Client: What surface does this nanobody cover on the proteinase propeptide from Moniliophthora roreri?

Target: MSDSYIVTFREGVDITPYIEEVNNNGGQVTHIFTTVLNGFSAIIPSGFVPVLQELGADDGILIEEDGIVTIT

Starting nanobody: QVQLVESGGGLVQPGGSLRLSCAASGFTFSNSAMSWVRQAPGEGFEWVSSINRDGRIFDGDSAKGRFTTSRDDAKNTLYLQMSNLQPEDTGVYYCATVTRLGDGPKTLSWGQGTQVTVSS

This is the structural model for those sequences.
Amino acid sequence: MSDSYIVTFREGVDITPYIEEVNNNGGQVTHIFTTVLNGFSAIIPSGFVPVLQELGADDGILIEEDGIVTIT
Amino acid sequence: QVQLVESGGGLVQPGGSLRLSCAASGFTFSNSAMSWVRQAPGEGFEWVSSINRDGRIFDGDSAKGRFTTSRDDAKNTLYLQMSNLQPEDTGVYYCATVTRLGDGPKTLSWGQGTQVTVSS
Repeated sequence: MSDSYIVTFREGVDITPYIEEVNNNGGQVTHIFTTVLNGFSAIIPSGFVPVLQELGADDGILIEEDGIVTIT
Repeated sequence: QVQLVESGGGLVQPGGSLRLSCAASGFTFSNSAMSWVRQAPGEGFEWVSSINRDGRIFDGDSAKGRFTTSRDDAKNTLYLQMSNLQPEDTGVYYCATVTRLGDGPKTLSWGQGTQVTVSS
């Protein structure tokens, strides 16, 4: 199952490659943050989440479930 | 160098079972998350499941209820037990992990894949 996530990085990081990785691996970037946070929100397949975490580890990636995701 | 070698694929009838293995070397397997990814001909990659270093499993939609992912850190081996296979499970199954050699960037490393064919 794919859930919604908030993905953020250290200030100054070019997030475009990460957006591409999400979109190319079965996810869907839904919002790109422009002013407060360096990151994006996205729907991400659960199997890809740990991979994305590892890919961005040097860039200060933080992946959190979106708190407004449907409760089931 | 990083080496990932998948095995255990083959031809199976619908409803059948297969166990895939991925032998890993060239990196510290026990510190790495490991993944199974599949691709049908002409399709994009589908992330089947991942397993963290502590054994927590992240299943994709295709894996839930039918596939079990496990790892044996002593043998540097990742496993995928597949059951109740259907024709839509046909494809090449890859083992994947994120690695970094030296001071370079982290990259996704893939094996050569093993073919799974589900057909009557």

Consultant: The modelled site is largely helical. The target's Phe48, Pro50, Val51 and Leu55 form a hydrophobic patch, with acidic Glu54 and Asp58 alongside. Numbering is sequential along each chain and follows no antibody scheme. Every structure and every shift in binding here is computed, not measured.

Client: The first trial is Ser50Phe, in the nanobody's CDR2. What happens?

Consultant: Ser50Phe is a far better predicted binder and becomes the baseline. The starting nanobody has no reliable placement on the target, whereas Phe50 rests against the target's Pro50, Val51 and Glu54. Swapping a small hydroxyl for an aromatic ring plausibly provides a hydrophobic foothold.

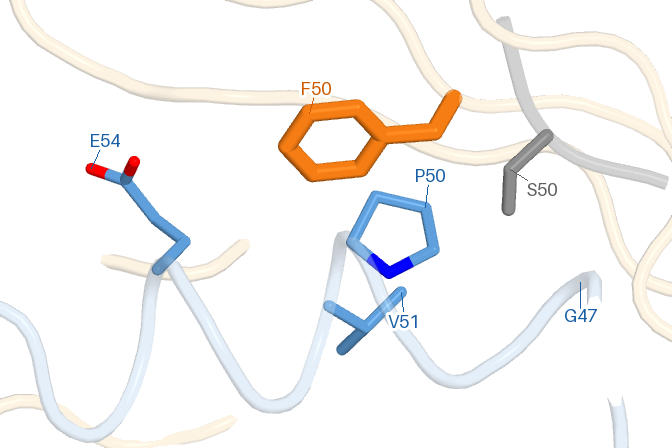
Ser50Phe beside target Pro50, Val51 and Glu54, with the old side chain gray, the new one orange and target residues blue. Each close-up shows one of several predicted models, with close polar atoms joined by dashes; the text goes by what most predictions agree on, which may be fewer bonds.

Client: What about Ser35Gly/Phe50Gly/Phe58Val/Leu108Ile?

Consultant: That is a far poorer predicted binder, with no dependable pose. In the baseline, binder Phe50 and Phe58 both lean on target Pro50, while binder Leu108 meets target Val51 and Ser35 grazes it. Removing both rings probably strips away too much nonpolar surface, though the four changes cannot be separated.

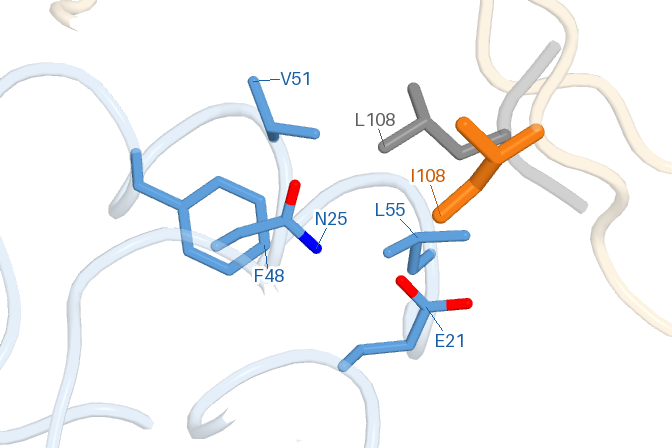
Leu108Ile overlaid on the baseline pose, near target Phe48, Val51 and Leu55.

Client: And Phe50Trp/Phe58Ile/Arg100Lys/Leu108Trp?

Consultant: This too is a far poorer predicted binder, and its placement is uncertain. Two bulky tryptophans replace side chains that lie against target Val51, so crowding is one possibility. The trial also alters the ring on target Pro50 and the arginine that forms a salt bridge with target Asp58.

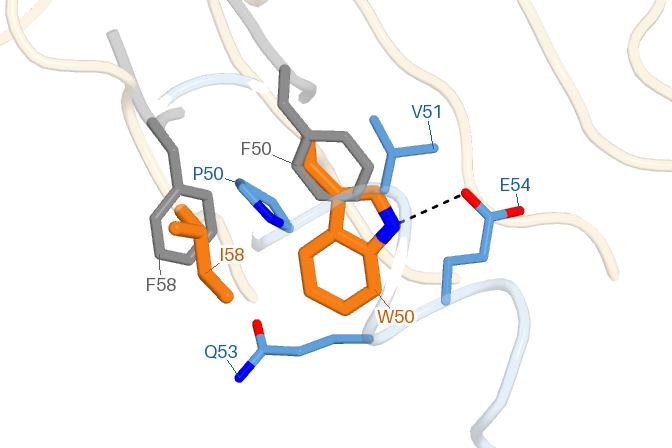
Phe50Trp/Phe58Ile with target Pro50, Val51, Gln53 and Glu54.

Client: How does Asn31Asp/Ala33Val/Lys106Arg/Leu108Ile fare?

Consultant: It is a better predicted binder, and all four changes enter the baseline. In CDR3, Arg106 keeps the lysine's salt bridge and backbone hydrogen bond to target Glu54, adds a bridge to Asp58 and lies against Leu55. Its broad guanidinium group seems suited to spanning two carboxylates. Binder Ile108 reaches target Phe48 and Leu55 as well as Val51.

In CDR1, Val33 touches target Glu54 as alanine does, and position 31 stays out of steady contact. Elsewhere, binder Arg53 gains a bridge to target Glu54, and binder Trp47 trades its hydrogen bond to the backbone of target Asn25 for another to that residue. No single change can claim the gain.

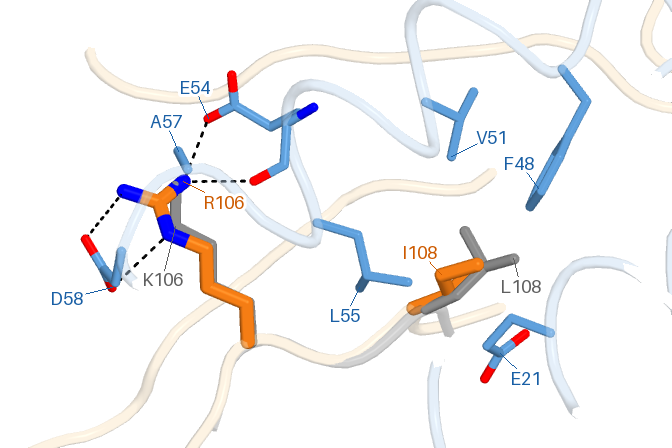
Lys106Arg/Leu108Ile with target Phe48, Val51, Glu54, Leu55 and Asp58.

Client: What does Phe58Tyr do?

Consultant: Predicted binding is about the same, so the baseline keeps Phe58. Either ring sits on target Pro50, and the hydroxyl appears to add nothing.

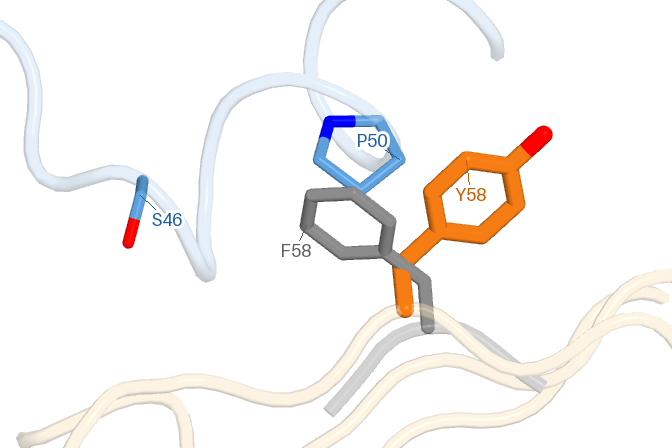
Phe58Tyr beside target Ser46 and Pro50.

Client: What comes of Phe50Ile/Arg53His/Arg100Asn/Arg106Ile?

Consultant: A far poorer predicted binder, without a settled pose. The three binder arginines supply the baseline's salt bridges to target Glu54 and Asp58, and none of their replacements is reliably positive. Losing that charge pairing is a likely cause, although the ring against target Pro50 and Val51 goes too.

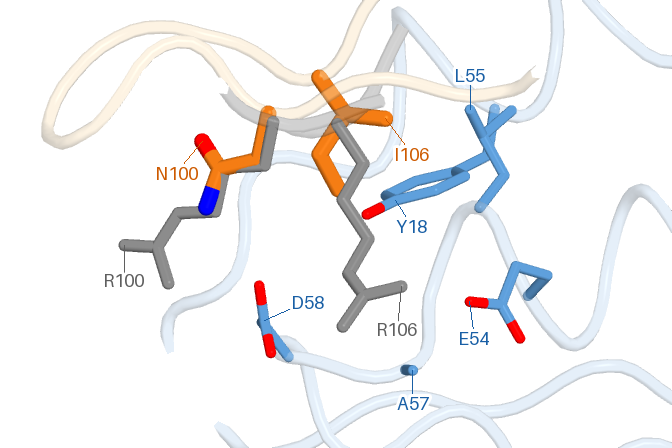
Arg106Ile/Arg100Asn overlaid on the baseline pose, near target Glu54, Leu55 and Asp58.

Client: And Gly104Glu, in CDR3?

Consultant: Gly104Glu is a poorer predicted binder and is dropped. Neither residue touches the target consistently, so the contacts do not explain the loss.

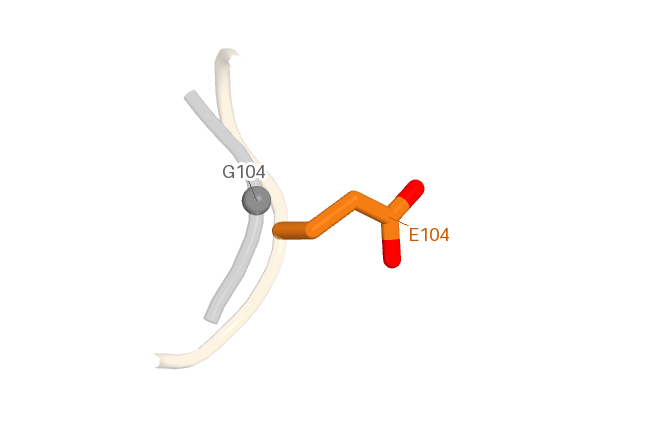
Gly104Glu, with no target residue close enough to draw.

Client: How about Phe50Leu/Phe58Ile/Val98Ile/Thr107Gly?

Consultant: Together they make a far poorer predicted binder. Binder Leu50 meets target Glu54 in place of Pro50 and Val51, and Ile58 has no lasting contact. Binder Ile98 adds target Val51 to its contacts with Glu54 and Leu55, while position 107 only brushes Leu55 either way. Releasing target Pro50 at both CDR2 positions may outweigh the added contact.

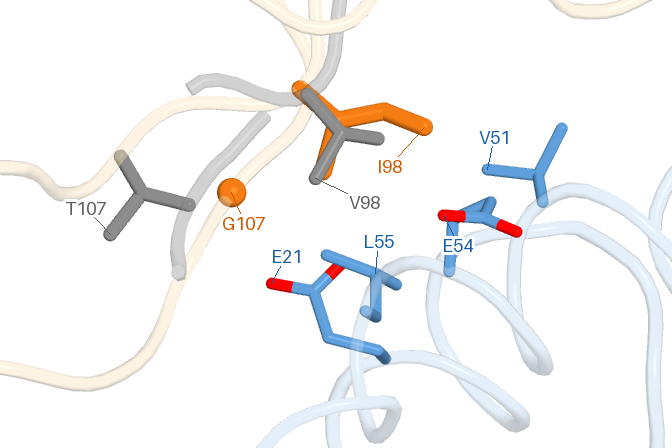
Val98Ile/Thr107Gly with target Val51, Glu54 and Leu55.

Client: What is the outcome of Phe50Ser/Arg53Lys/Arg100Lys/Thr107Ser?

Consultant: This design is a better predicted binder and becomes the baseline. Binder Ser50 gives up the ring's packing and hydrogen bonds to the backbone of target Gly47. Lys100 preserves the bridge to target Asp58, Lys53 loses the one to target Glu54, and Ser107 still skims target Leu55. Binder Val33, Val98 and Arg106 gain contacts with target Pro50, Val51 and Ala57 respectively, though Arg106 loses its backbone hydrogen bond.

Position 50 is thus back to its starting residue. Perhaps the ring matters less once CDR3 makes more contacts, letting a small side chain bring its neighbours closer, but the trial does not isolate serine's effect.

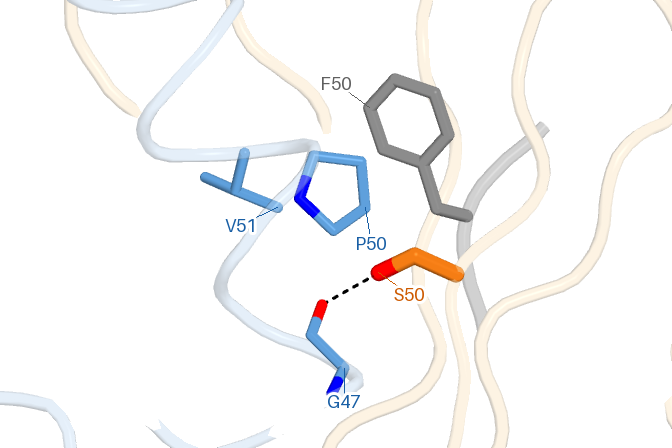
Phe50Ser beside target Gly47, Pro50 and Val51.

Client: What happens with Asn52Met/Phe58Met/Arg106Thr/Ile108Phe?

Consultant: The result is a far poorer predicted binder that cannot be placed with confidence. Threonine has neither the reach nor the charge for Arg106's bridges to target Glu54 and Asp58. The other changes may also disturb packing around target Pro50, Val51 and Leu55.

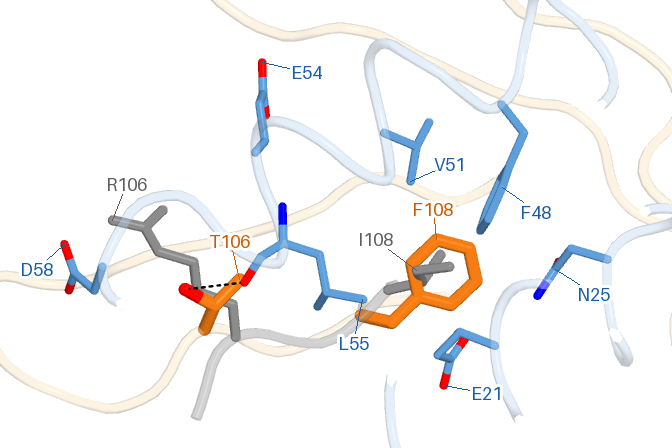
Ile108Phe/Arg106Thr with target Val51, Glu54, Leu55 and Asp58.

Client: And with Val33Arg/Phe58Val/Lys100His/Ser107Val?

Consultant: Again a far poorer predicted binder, lacking a reliable pose. A long arginine may not fit where binder Val33 nestles against target Pro50 and Glu54. The ring at 58 also disappears, and mostly neutral histidine is an unlikely substitute in the bridge to target Asp58.

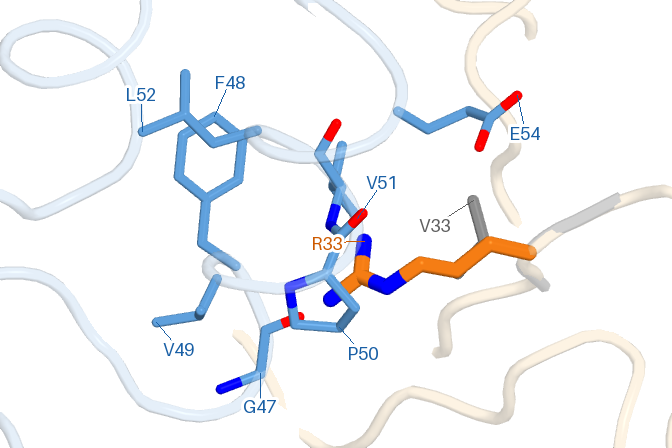
Val33Arg overlaid on the baseline pose, near target Pro50, Val51 and Glu54.

Client: How does Phe58Tyr compare on this baseline?

Consultant: It is a comparable predicted binder, and Phe58 stays. Both rings again cover target Pro50, suggesting that the shared aromatic face is what counts.

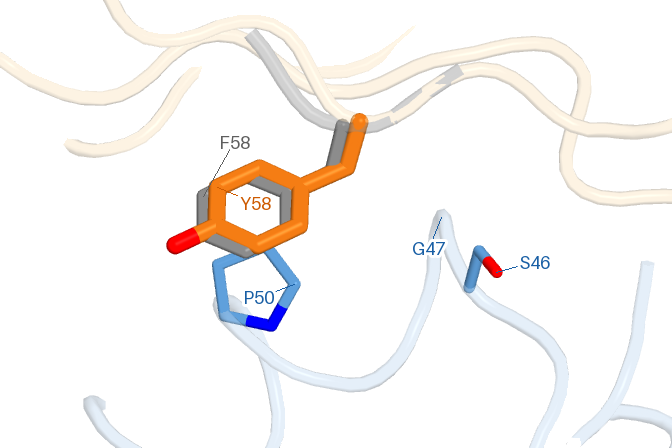
Phe58Tyr with target Ser46, Gly47 and Pro50.

Client: What about Val98Lys/Arg106Lys/Ser107Phe/Ile108Trp, all in CDR3?

Consultant: That set gives a far poorer predicted binder with no clear placement. Binder Val98 and Ile108 both cover target Val51 and Leu55, so a charge at one and a large ring at the other could spoil the fit. Lysine at 106 may also fail to span both target acids, and position 107 gains considerable bulk.

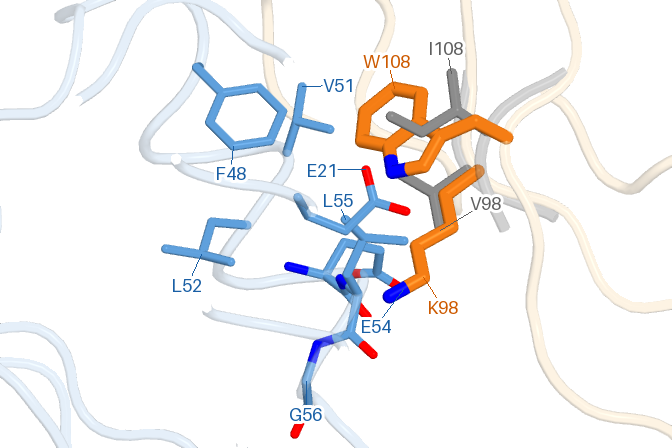
Ile108Trp/Val98Lys overlaid on the baseline pose, near target Phe48, Val51, Glu54 and Leu55.

Client: What does Asp103Gly do?

Consultant: It leaves predicted binding essentially unchanged and is not kept. This CDR3 position makes no steady target contact with either residue.

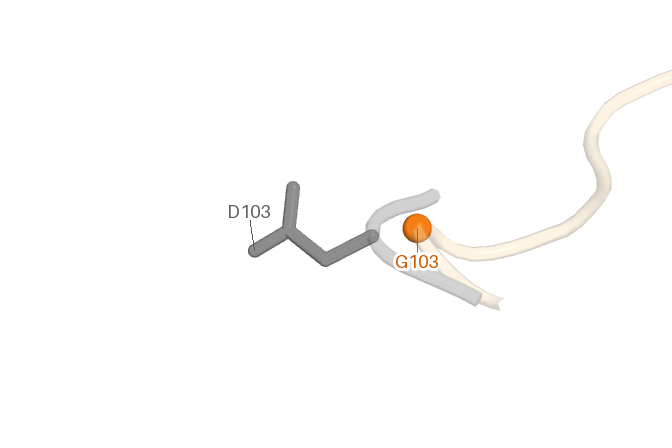
Asp103Gly, with no target residue near enough to show.

Client: And Gly104Glu on the present baseline?

Consultant: This time it is a roughly equal predicted binder, and Gly104 remains. It still has no stable contact, so the interface does not explain why its effect differs between baselines.

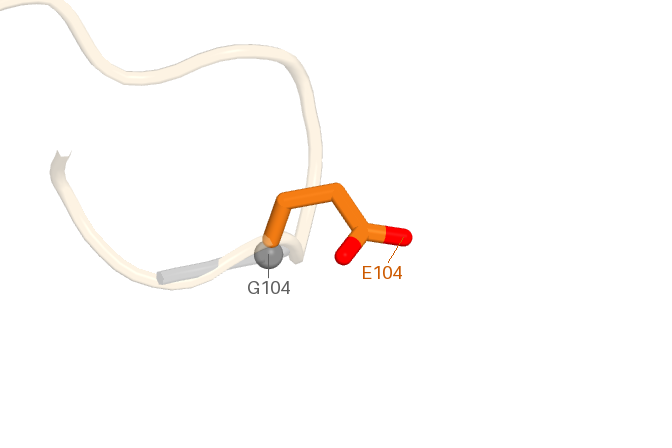
Gly104Glu, with no target residue within drawing range.

Client: How does Asn52Trp, in CDR2, turn out?

Consultant: Asn52Trp is a poorer predicted binder. Asparagine hardly reaches target Pro50, while tryptophan lies against Pro50, Gln53 and Glu54. Binder Ser50 gains contact with that proline, but binder Val33 loses it. The large ring may shift the existing fit, so touching more residues need not help.

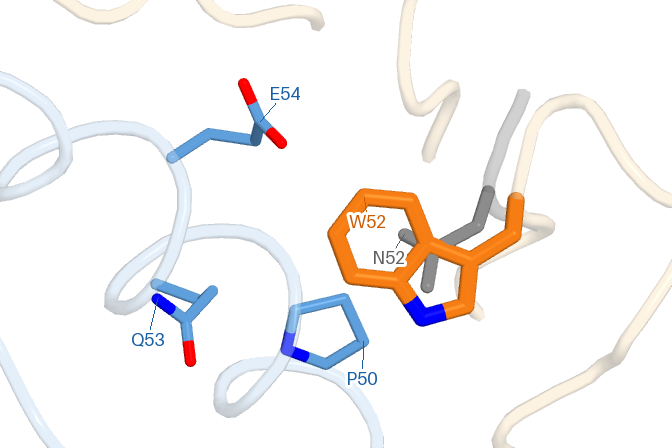
Asn52Trp beside target Pro50, Gln53 and Glu54.

Client: What about Asp59Thr/Val98Ile/Lys100Ser/Ile108Val?

Consultant: It is a far poorer predicted binder, with no trustworthy pose. Serine cannot replace binder Lys100's bridge to target Asp58, and the changes at 98 and 108 reshape the surface facing target Val51 and Leu55. Either could matter, whereas binder Asp59 only grazes target Ser46.

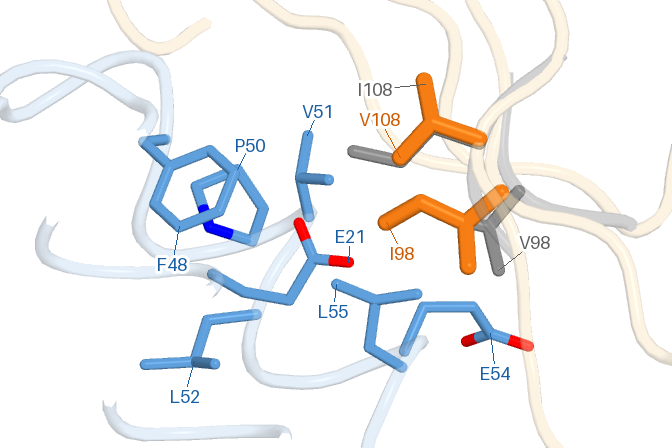
Val98Ile/Ile108Val overlaid on the baseline pose, near target Phe48, Val51, Glu54 and Leu55.

Client: Which design is best overall?

Consultant: The ninth trial's design, carrying Asn31Asp/Ala33Val/Arg53Lys/Arg100Lys/Lys106Arg/Thr107Ser/Leu108Ile. It is a far better predicted binder than the start, and its modelled interface is moderately confident.

Final nanobody: QVQLVESGGGLVQPGGSLRLSCAASGFTFSDSVMSWVRQAPGEGFEWVSSINKDGRIFDGDSAKGRFTTSRDDAKNTLYLQMSNLQPEDTGVYYCATVTKLGDGPRSISWGQGTQVTVSS

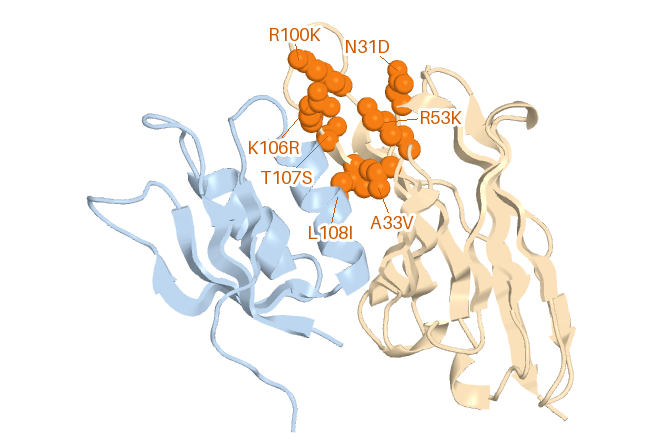
The final complex, with the target pale blue, the binder pale orange and side chains that differ from the start as orange spheres.

Client: So what does this target want from a binder?

Consultant: The predictions favor compact hydrophobic side chains on the helix and positive charges beside it. Binder Val98 and Ile108 cover target Val51 and Leu55, while Val33 and an aromatic ring at 58, phenylalanine or tyrosine, cover target Pro50. Binder Arg106 pairs with target Glu54 and Asp58, and lysine or arginine at 100 adds another bridge to Asp58.

At binder position 50, the preference depends on context: phenylalanine helps the starting sequence, while serine serves in the final one. In the framework, Trp47 contacts target Asn25, Gly47, Phe48 and Val51, and Asp61 hydrogen bonds to the backbone of target Met1, though no trial tests either.

The predictions argue against tryptophan at binder position 52. Less directly, since these changes come in groups, they discourage removing the ring at 58, neutralizing 100 or 106, putting charge at 33 or 98, and placing a large ring at 108.